# Reshaping a nanobody against pyridoxal phosphate homeostasis protein

The target was pyridoxal phosphate homeostasis protein from Bacteroidota. Its site consisted mostly of loops, including the C-terminal tail, along with parts of several helices and strands.

Target sequence: MAIKDKLAELKASLPAGVRLVAVSKTYPAEVVREAYDAGQRLFGENRPQEMDAKRQQLPADIEWHMIGHLQTNKVKLIAPYVSMIHSVDSAKLLGVINEQALKNNRVIDVLFEVHVAREESKHGWNEGELIAYLRGGEYRQMQGVRFRGLMGVATFTDDGSVVRDEFMRLNGLFSRLRHDFFGRDFDTLSMGMSGDYLQAIACGGNMVRIGSLIFGARNYV

Starting nanobody, 119 residues: QVQLQESGGGLVQAGGSLRLSCAASGSIGRIDIMGWYRQAPGKLRELVAAIDFFSLTDYADSVKGRFTISRDNAKNTVYLQMNSLKAEDTAVYYCNARYEGLYDDEDYWGQGTQVTVSS

This is the structural model for those sequences.
């Protein structure tokens, strides 16, 4: 099954208004080019060095999304071109993104990564921590970023009620922050991956991050 | 963690058939892709067949028309029906399950099952 056919099947499963980020991590630029030739423009990467290497080999109208952990010293590598950073999980990182965006005469779209899963993680704001930061007001001074919404990852489990509760909690926070701190530009709820994107959409997600259902199995291991 | 248990390998004459099974168990979310790889001595482990969440299939060119991958969602089980077997199909066959996490990709492997095709 060709990548174009896998993309077509996947896109047929997505309601209007749900955007697809094709997760291209671990795939070479030639494989990414197949999805591009099939019309895909949003691609997600976990590692800024890998994103930058692929960007240099691929058409300039790709919208690159940084979806994995972003170290502050790596922001400069992607700041000149990145379309959206999903993985903003600290005030320090946000400040570095803002600074690098201004140096590049850009405004970079960002999502706050919020931790909702049961697994312990070093990544993601907890809800109370994020709200406390926003009440402090420092973010209002930042002219290099545009706050577009939230990103989250559900627990890896076959228990659908756990996943639904976590996605609903993230949606609840999204709605609250849009109302209390932001406005209509806060319009992106990035949740749902290959294993749970239909449930994420049912819970109000409007941006999904899918890799293996597009790019398939590897030919050799 | 996910555990994969293969069964169905063995010795078969050329032209014969075998059916491999792979059952997934443990704490699992929805499996993105399950499939079969094979490895002959001195060679890389190569894809034989894969099936995704939508039941879309991929086959190696060398097995197209002879092998069929299928799934039983109620049993979390994937099958490989191998028909018209040839000597070059002799290998250890490994079940693979792939999960795509935000931070960690996970590949799970079975222990392997030997398929030997004699002429």

All structures and binding effects here were computed, and none is an experimental finding. Numbering runs sequentially along each chain, with no antibody scheme. Each round made replacements in the parent sequence, the best nanobody up to that point.

## Round 1: leucine in place of Phe54

Phe54, in the CDR2 loop, lay against target Glu9, Leu10, Ser13, Tyr197 and Leu213. The predicted outcome for leucine was a gain of affinity, and it entered the parent sequence. Leucine only grazed target Leu10, Tyr197 and Leu213. Reduced contact does not explain the gain, though the ring may have been crowded.

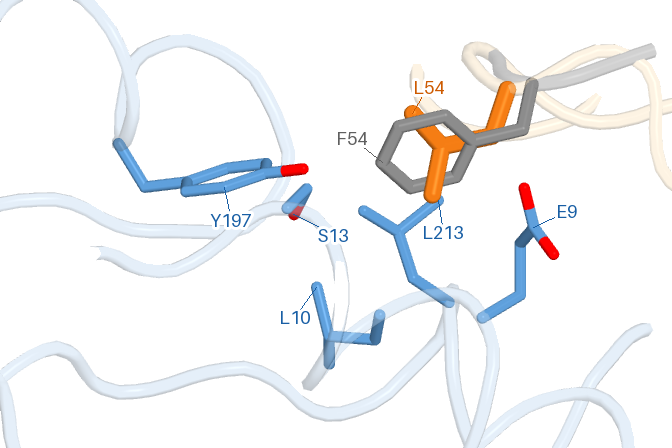
Leucine (orange) in place of Phe54 (gray), with target residues including Leu10, Tyr197 and Leu213 in blue. Dashes in these pictures mark polar contacts in a single prediction; the discussion ignores those that don't recur across predictions.

## Round 2: glutamate in place of Asp32

Asp32, in CDR1, touched target Ser194 and hydrogen-bonded to the Gly195 backbone. The glutamate variant's predicted affinity was roughly maintained, and the parent stayed. The longer acid kept the touch but lost the bond, suggesting that the bond mattered little.

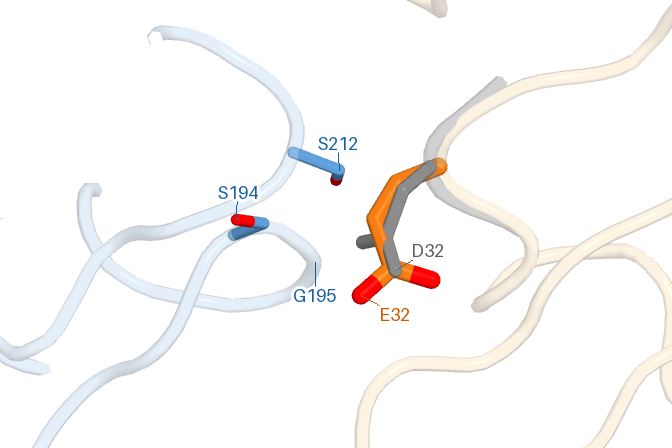
Glutamate in place of Asp32, beside target Ser194, Gly195 and Ser212.

## Round 3: phenylalanine in place of Asp32

The same aspartate, beside target Ser194 and Gly195, next became phenylalanine. Predicted binding went down. The ring rested on target Ser194 and Ser212, while nanobody Glu100 traded hydrogen bonds with target Ser194 and Gly211 for one with Ser212. The added bulk probably disturbed this neighboring polar network.

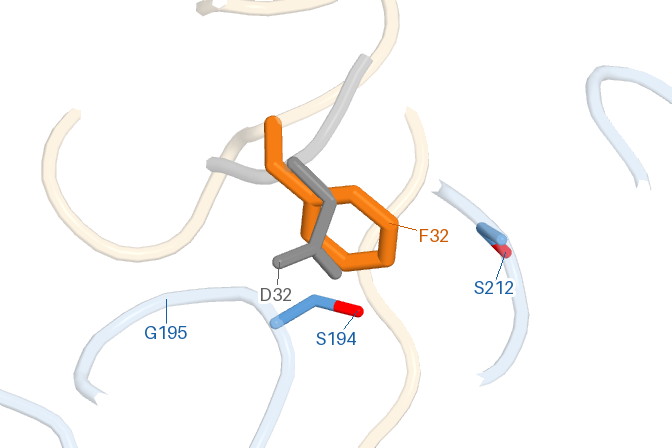
Phenylalanine in place of Asp32, beside target Ser194, Gly195 and Ser212.

## Round 4: phenylalanine in place of Ile28

Ile28, in CDR1, just brushed target Asp158. Phenylalanine was predicted to make little difference to binding and was not kept. It reached target Phe156 and formed a backbone hydrogen bond with Asp158, but nanobody Arg30 lost its packing against target Phe156 and Asp196, perhaps cancelling the benefit.

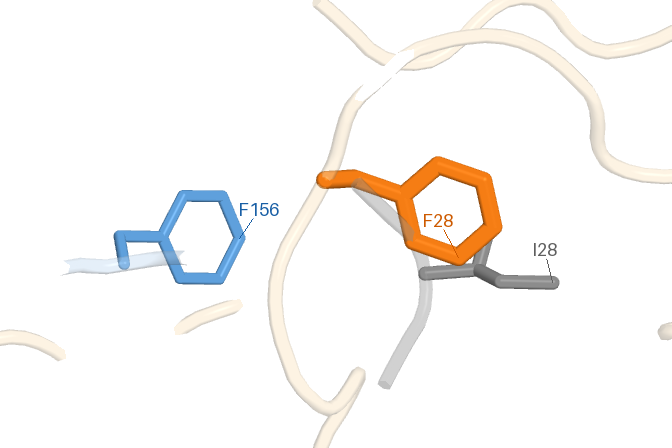
Phenylalanine in place of Ile28 near target Phe156, with the old binder laid onto the new pose.

## Round 5: leucine in place of Arg30

Arg30, in CDR1, formed a salt bridge with target Asp196, leaned on Phe156 and hydrogen-bonded to the Thr155 backbone. Carrying leucine, the nanobody formed a weaker modelled interaction than its parent. Leucine rested only on target Gly195, and may have been a poor match for the polar groups nearby.

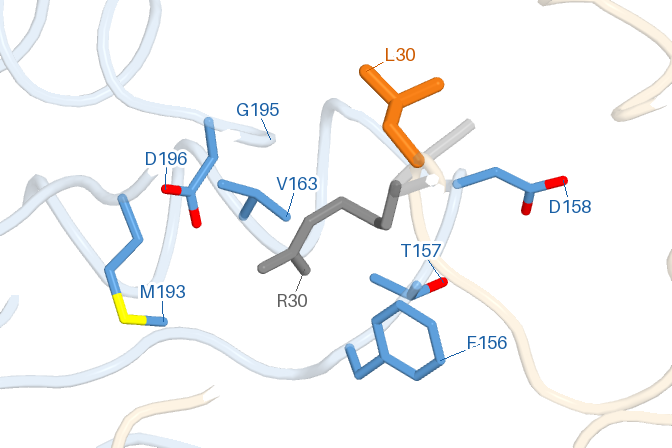
Leucine in place of Arg30, near target Phe156, Gly195 and Asp196.

## Round 6: asparagine in place of Gly26, aspartate in place of Leu102

Gly26, in CDR1, skimmed target Asp158, while Leu102, in CDR3, nestled among target Ile67, Met151 and Val153. The variant's predicted affinity sank far below the parent's, and no reliable bound arrangement emerged. Burying a charge among those nonpolar side chains is a plausible cause, but neither replacement was tried alone.

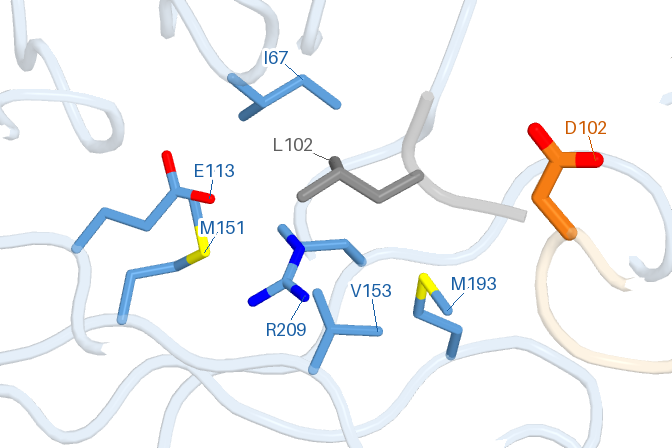
Aspartate in place of Leu102 near target Ile67, Met151 and Val153, with the variant laid onto the earlier pose.

## Round 7: histidine in place of Leu102

Besides occupying that pocket, Leu102 bonded through its backbone to target Lys25 and Asn46. For histidine, the prediction was essentially no change in affinity, so leucine stayed. Histidine kept these contacts, reached target Met193 and hydrogen-bonded to the Ile67 backbone. The pocket apparently tolerated a polar ring that can remain neutral.

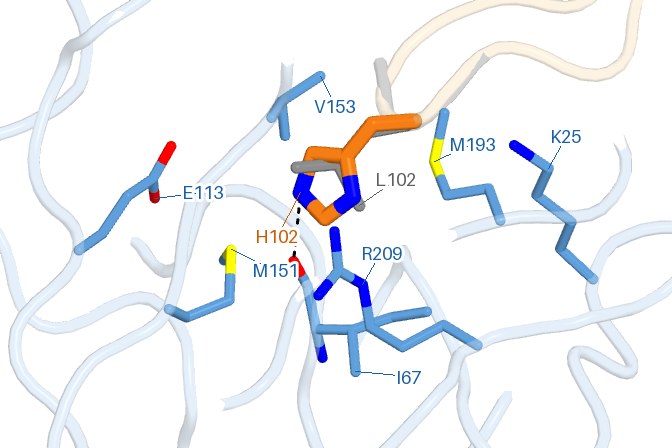
Histidine in place of Leu102, among target Ile67, Met151, Val153 and Met193.

## Round 8: arginine in place of Tyr103

Tyr103, in CDR3, lay against target Gly68, His69 and His123 and hydrogen-bonded to Glu113. The arginine variant's computed affinity decreased. It made a salt bridge with target Glu113 but left Gly68 and His69, and nanobody Leu102 slipped off target Ile67. The ring's fit was probably worth more than the charge pair.

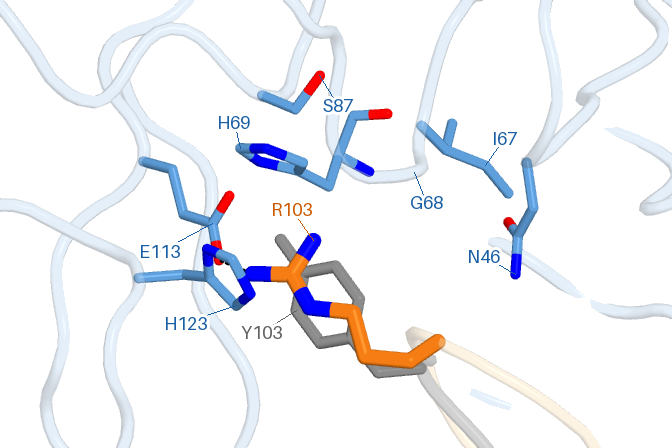
Arginine in place of Tyr103, near target Gly68, His69, Glu113 and His123.

## Round 9: glycine in place of Leu54

Leu54, in CDR2, made only glancing contact with target Leu10, Tyr197 and Leu213. With glycine, predicted binding went down sharply, and the nanobody could not be placed with confidence. Such light contacts hardly explain this. Glycine may have loosened the loop or left a hydrophobic patch uncovered.

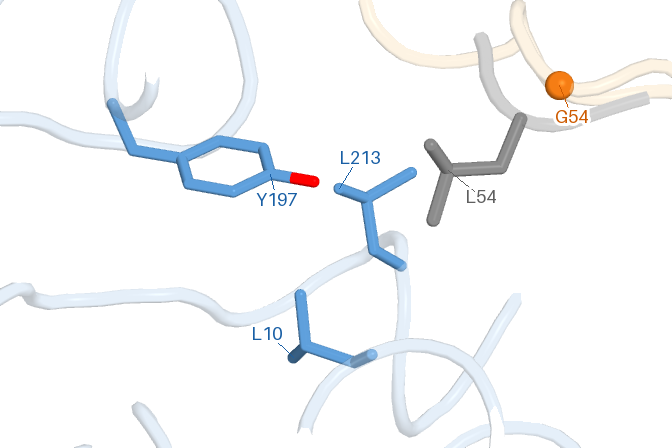
Glycine in place of Leu54, near target Leu10, Tyr197 and Leu213.

## Round 10: valine in place of Asp105

Asp105, in CDR3, formed a salt bridge with target Lys25. Valine was predicted to impair binding. It scarcely reached the lysine, and nanobody Glu100 lost its hydrogen bonds to target Ser194 and Gly211. The salt bridge probably helped position this stretch of loop.

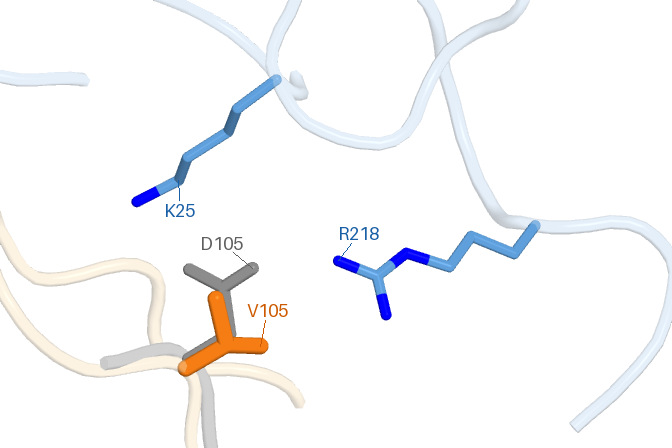
Valine in place of Asp105, beside target Lys25 and Arg218.

## Round 11: tryptophan in place of Asp105

The same partner of target Lys25 then became tryptophan. Carrying it, the nanobody formed a far weaker predicted interaction than its parent, with no dependable model of the complex. The large ring may have added crowding to the loss of charge.

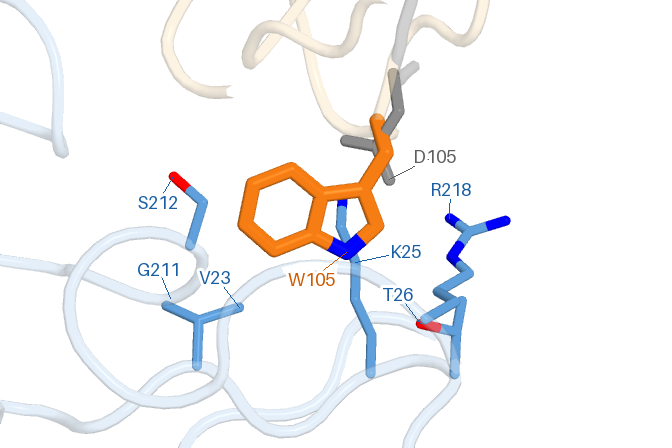
Tryptophan in place of Asp105, near target Lys25, Gly211 and Arg218.

## Round 12: glutamine in place of Arg98, arginine in place of Glu106

In CDR3, Arg98 sat close to target Arg218, and Glu106 had no steady target partner. The variant's predicted affinity rose far above the parent's, and both replacements were carried forward.

Gln98 settled against target Ala217, Arg218 and Tyr220 and hydrogen-bonded to the Arg218 backbone. Arg106 formed a salt bridge with target Glu119, lay on Phe156 and bonded through its backbone to Arg218. Contacts along the target's tail shifted too, with Tyr220 meeting nanobody Tyr37 and Asn96. Relief of charge repulsion and the new salt bridge may both have helped, but their shares cannot be separated.

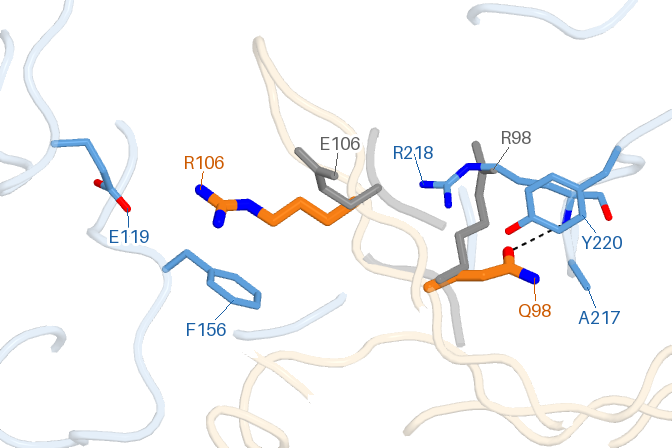
Glutamine in place of Arg98 and arginine in place of Glu106, near target Glu119, Phe156, Arg218 and Tyr220.

## Round 13: isoleucine in place of Phe53

Phe53, in CDR2, lightly touched target Ser194, Leu198 and Leu213. Isoleucine was predicted to improve binding and joined the parent sequence. It sat more firmly on target Leu213, although nanobody Asp32 lost its bond to target Gly195. A compact, branched side chain seemed to suit this nonpolar spot.

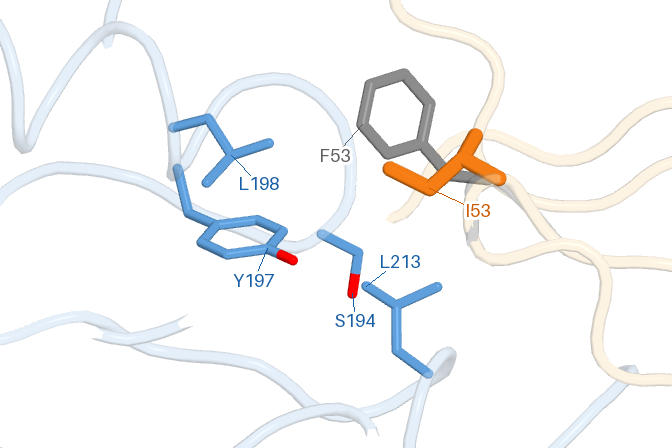
Isoleucine in place of Phe53, near target Ser194, Leu198 and Leu213.

## Round 14: valine in place of Asp58

Asp58, in CDR2, hydrogen-bonded to the backbone of target Met1 and formed a salt bridge with Lys6. The predicted outcome for valine was a large loss of affinity. Only a faint touch on target Met1 remained, suggesting that the carboxylate had anchored this edge of the interface.

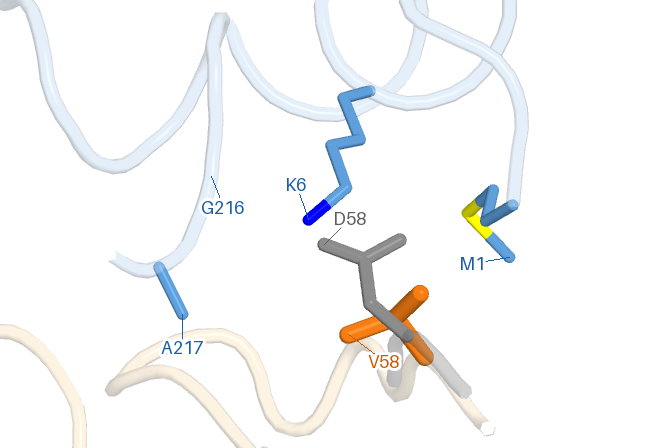
Valine in place of Asp58, near target Met1 and Lys6.

## Round 15: phenylalanine in place of Ser27

Ser27, in CDR1, rested on target Phe156. The phenylalanine variant's computed affinity was about maintained, and serine stayed. Contact spread to target Thr157 and Asp158, but nanobody Arg106 lost its salt bridge with target Glu119, possibly offsetting the extra surface.

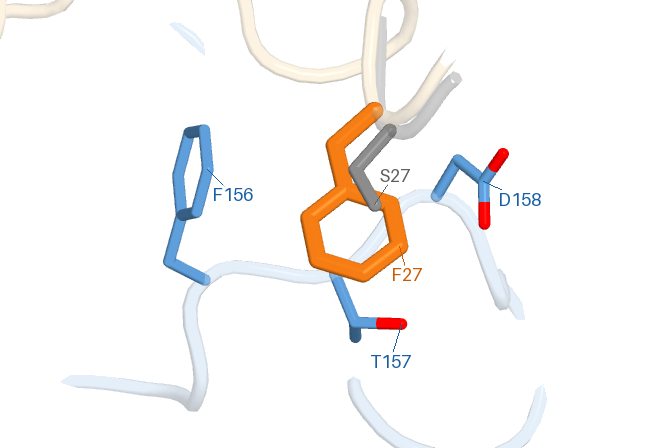
Phenylalanine in place of Ser27, beside target Phe156, Thr157 and Asp158.

## Round 16: alanine in place of Asp32

Asp32 now touched target Ser194 and hydrogen-bonded to Ser212. With alanine, predicted binding stayed put, as did the parent sequence. Alanine kept only the Ser194 contact, and nanobody Arg106 again lost its salt bridge. Taken with glutamate and phenylalanine, this suggested that avoiding a bulky ring mattered more here than charge.

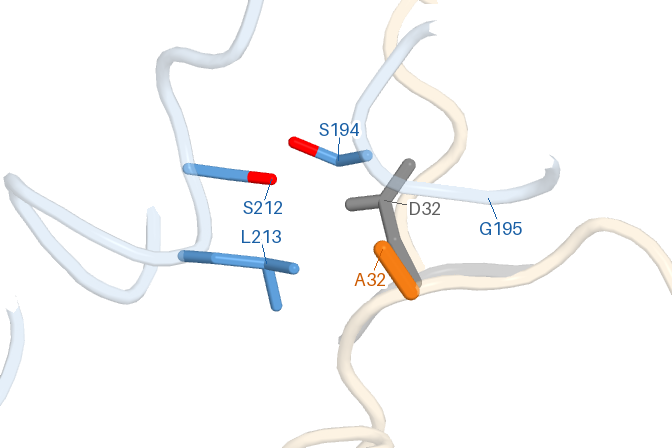
Alanine in place of Asp32, near target Ser194, Gly195 and Ser212.

## Round 17: leucine in place of Arg106, serine in place of Asp107

In CDR3, Arg106 engaged target Glu119, Phe156 and Arg218, while Asp107 formed a salt bridge with target Arg218 and hydrogen-bonded to Tyr220. Carrying both replacements, the nanobody had a weaker modelled interaction than its parent. Leucine still touched target Phe156 and serine target Tyr220, but both salt bridges and nearby hydrogen bonds vanished. Those losses probably mattered, though neither replacement can be singled out.

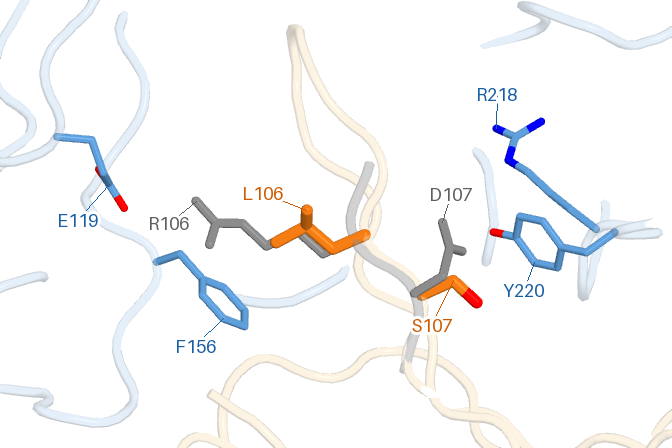
Leucine in place of Arg106 and serine in place of Asp107, near target Glu119, Phe156, Arg218 and Tyr220.

## Round 18: glycine in place of Arg30

Arg30 by now lay along target Phe156, Val163 and Asp196 and hydrogen-bonded to Gln199. The glycine variant's predicted affinity stayed about level with the parent's, and arginine was retained. Glycine merely brushed target Phe156, Thr157 and Gly195. Arginine thus seemed dispensable, so leucine's earlier penalty may have reflected its own poor fit or the different parent.

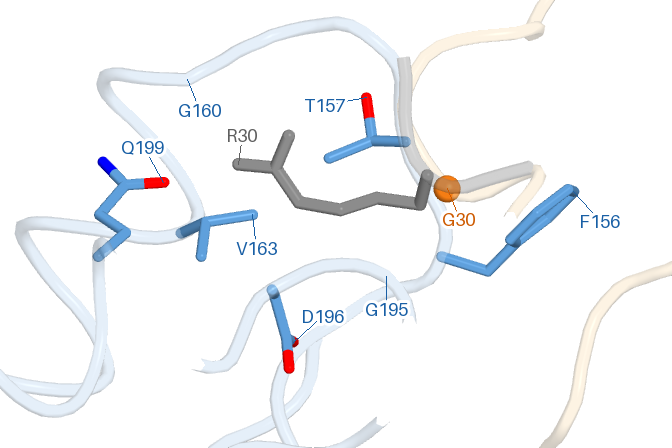
Glycine in place of Arg30, near target Phe156, Val163, Asp196 and Gln199.

## The resulting design

The best design came from round 13 and was predicted to bind far better than the start. It carried isoleucine in place of Phe53, leucine in place of Phe54, glutamine in place of Arg98 and arginine in place of Glu106.

Final sequence: QVQLQESGGGLVQAGGSLRLSCAASGSIGRIDIMGWYRQAPGKLRELVAAIDILSLTDYADSVKGRFTISRDNAKNTVYLQMNSLKAEDTAVYYCNAQYEGLYDDRDYWGQGTQVTVSS

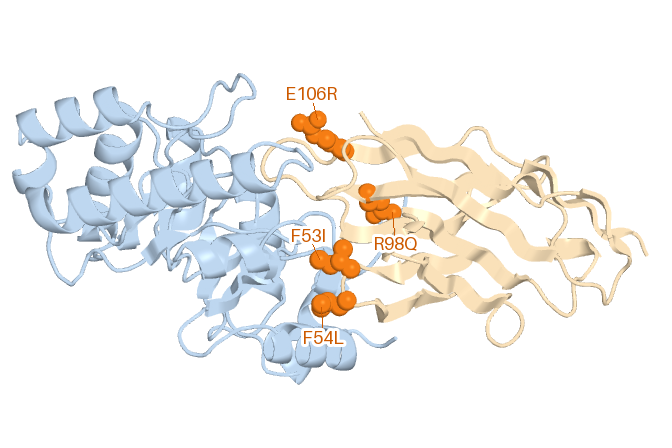
The final complex, with the target pale blue, the nanobody pale orange and the replaced side chains as orange spheres.

## What this target wants from a binder

In CDR3, the predictions favored matched charges: aspartate at 105 facing target Lys25, and neutral Gln98 near target Arg218 together with Arg106 facing target Glu119. Keeping nanobody Arg106 and Asp107 was favored as a pair. Position 102 accepted leucine or histidine in its largely nonpolar pocket, while 103 did better with tyrosine than arginine.

In CDR2, they favored medium-sized aliphatic side chains at 53 and 54, against target Leu213 and Leu10, and aspartate at 58 for target Met1 and Lys6. CDR1 was more forgiving, but extra aromatic contact at 27 or 28 brought no predicted gain.

The choices to avoid, by these predictions, were hydrophobic residues in place of the acids at 58 and 105, glycine at 54, a bulky ring at 32, leucine at 30 and, less certainly, a buried acid at 102.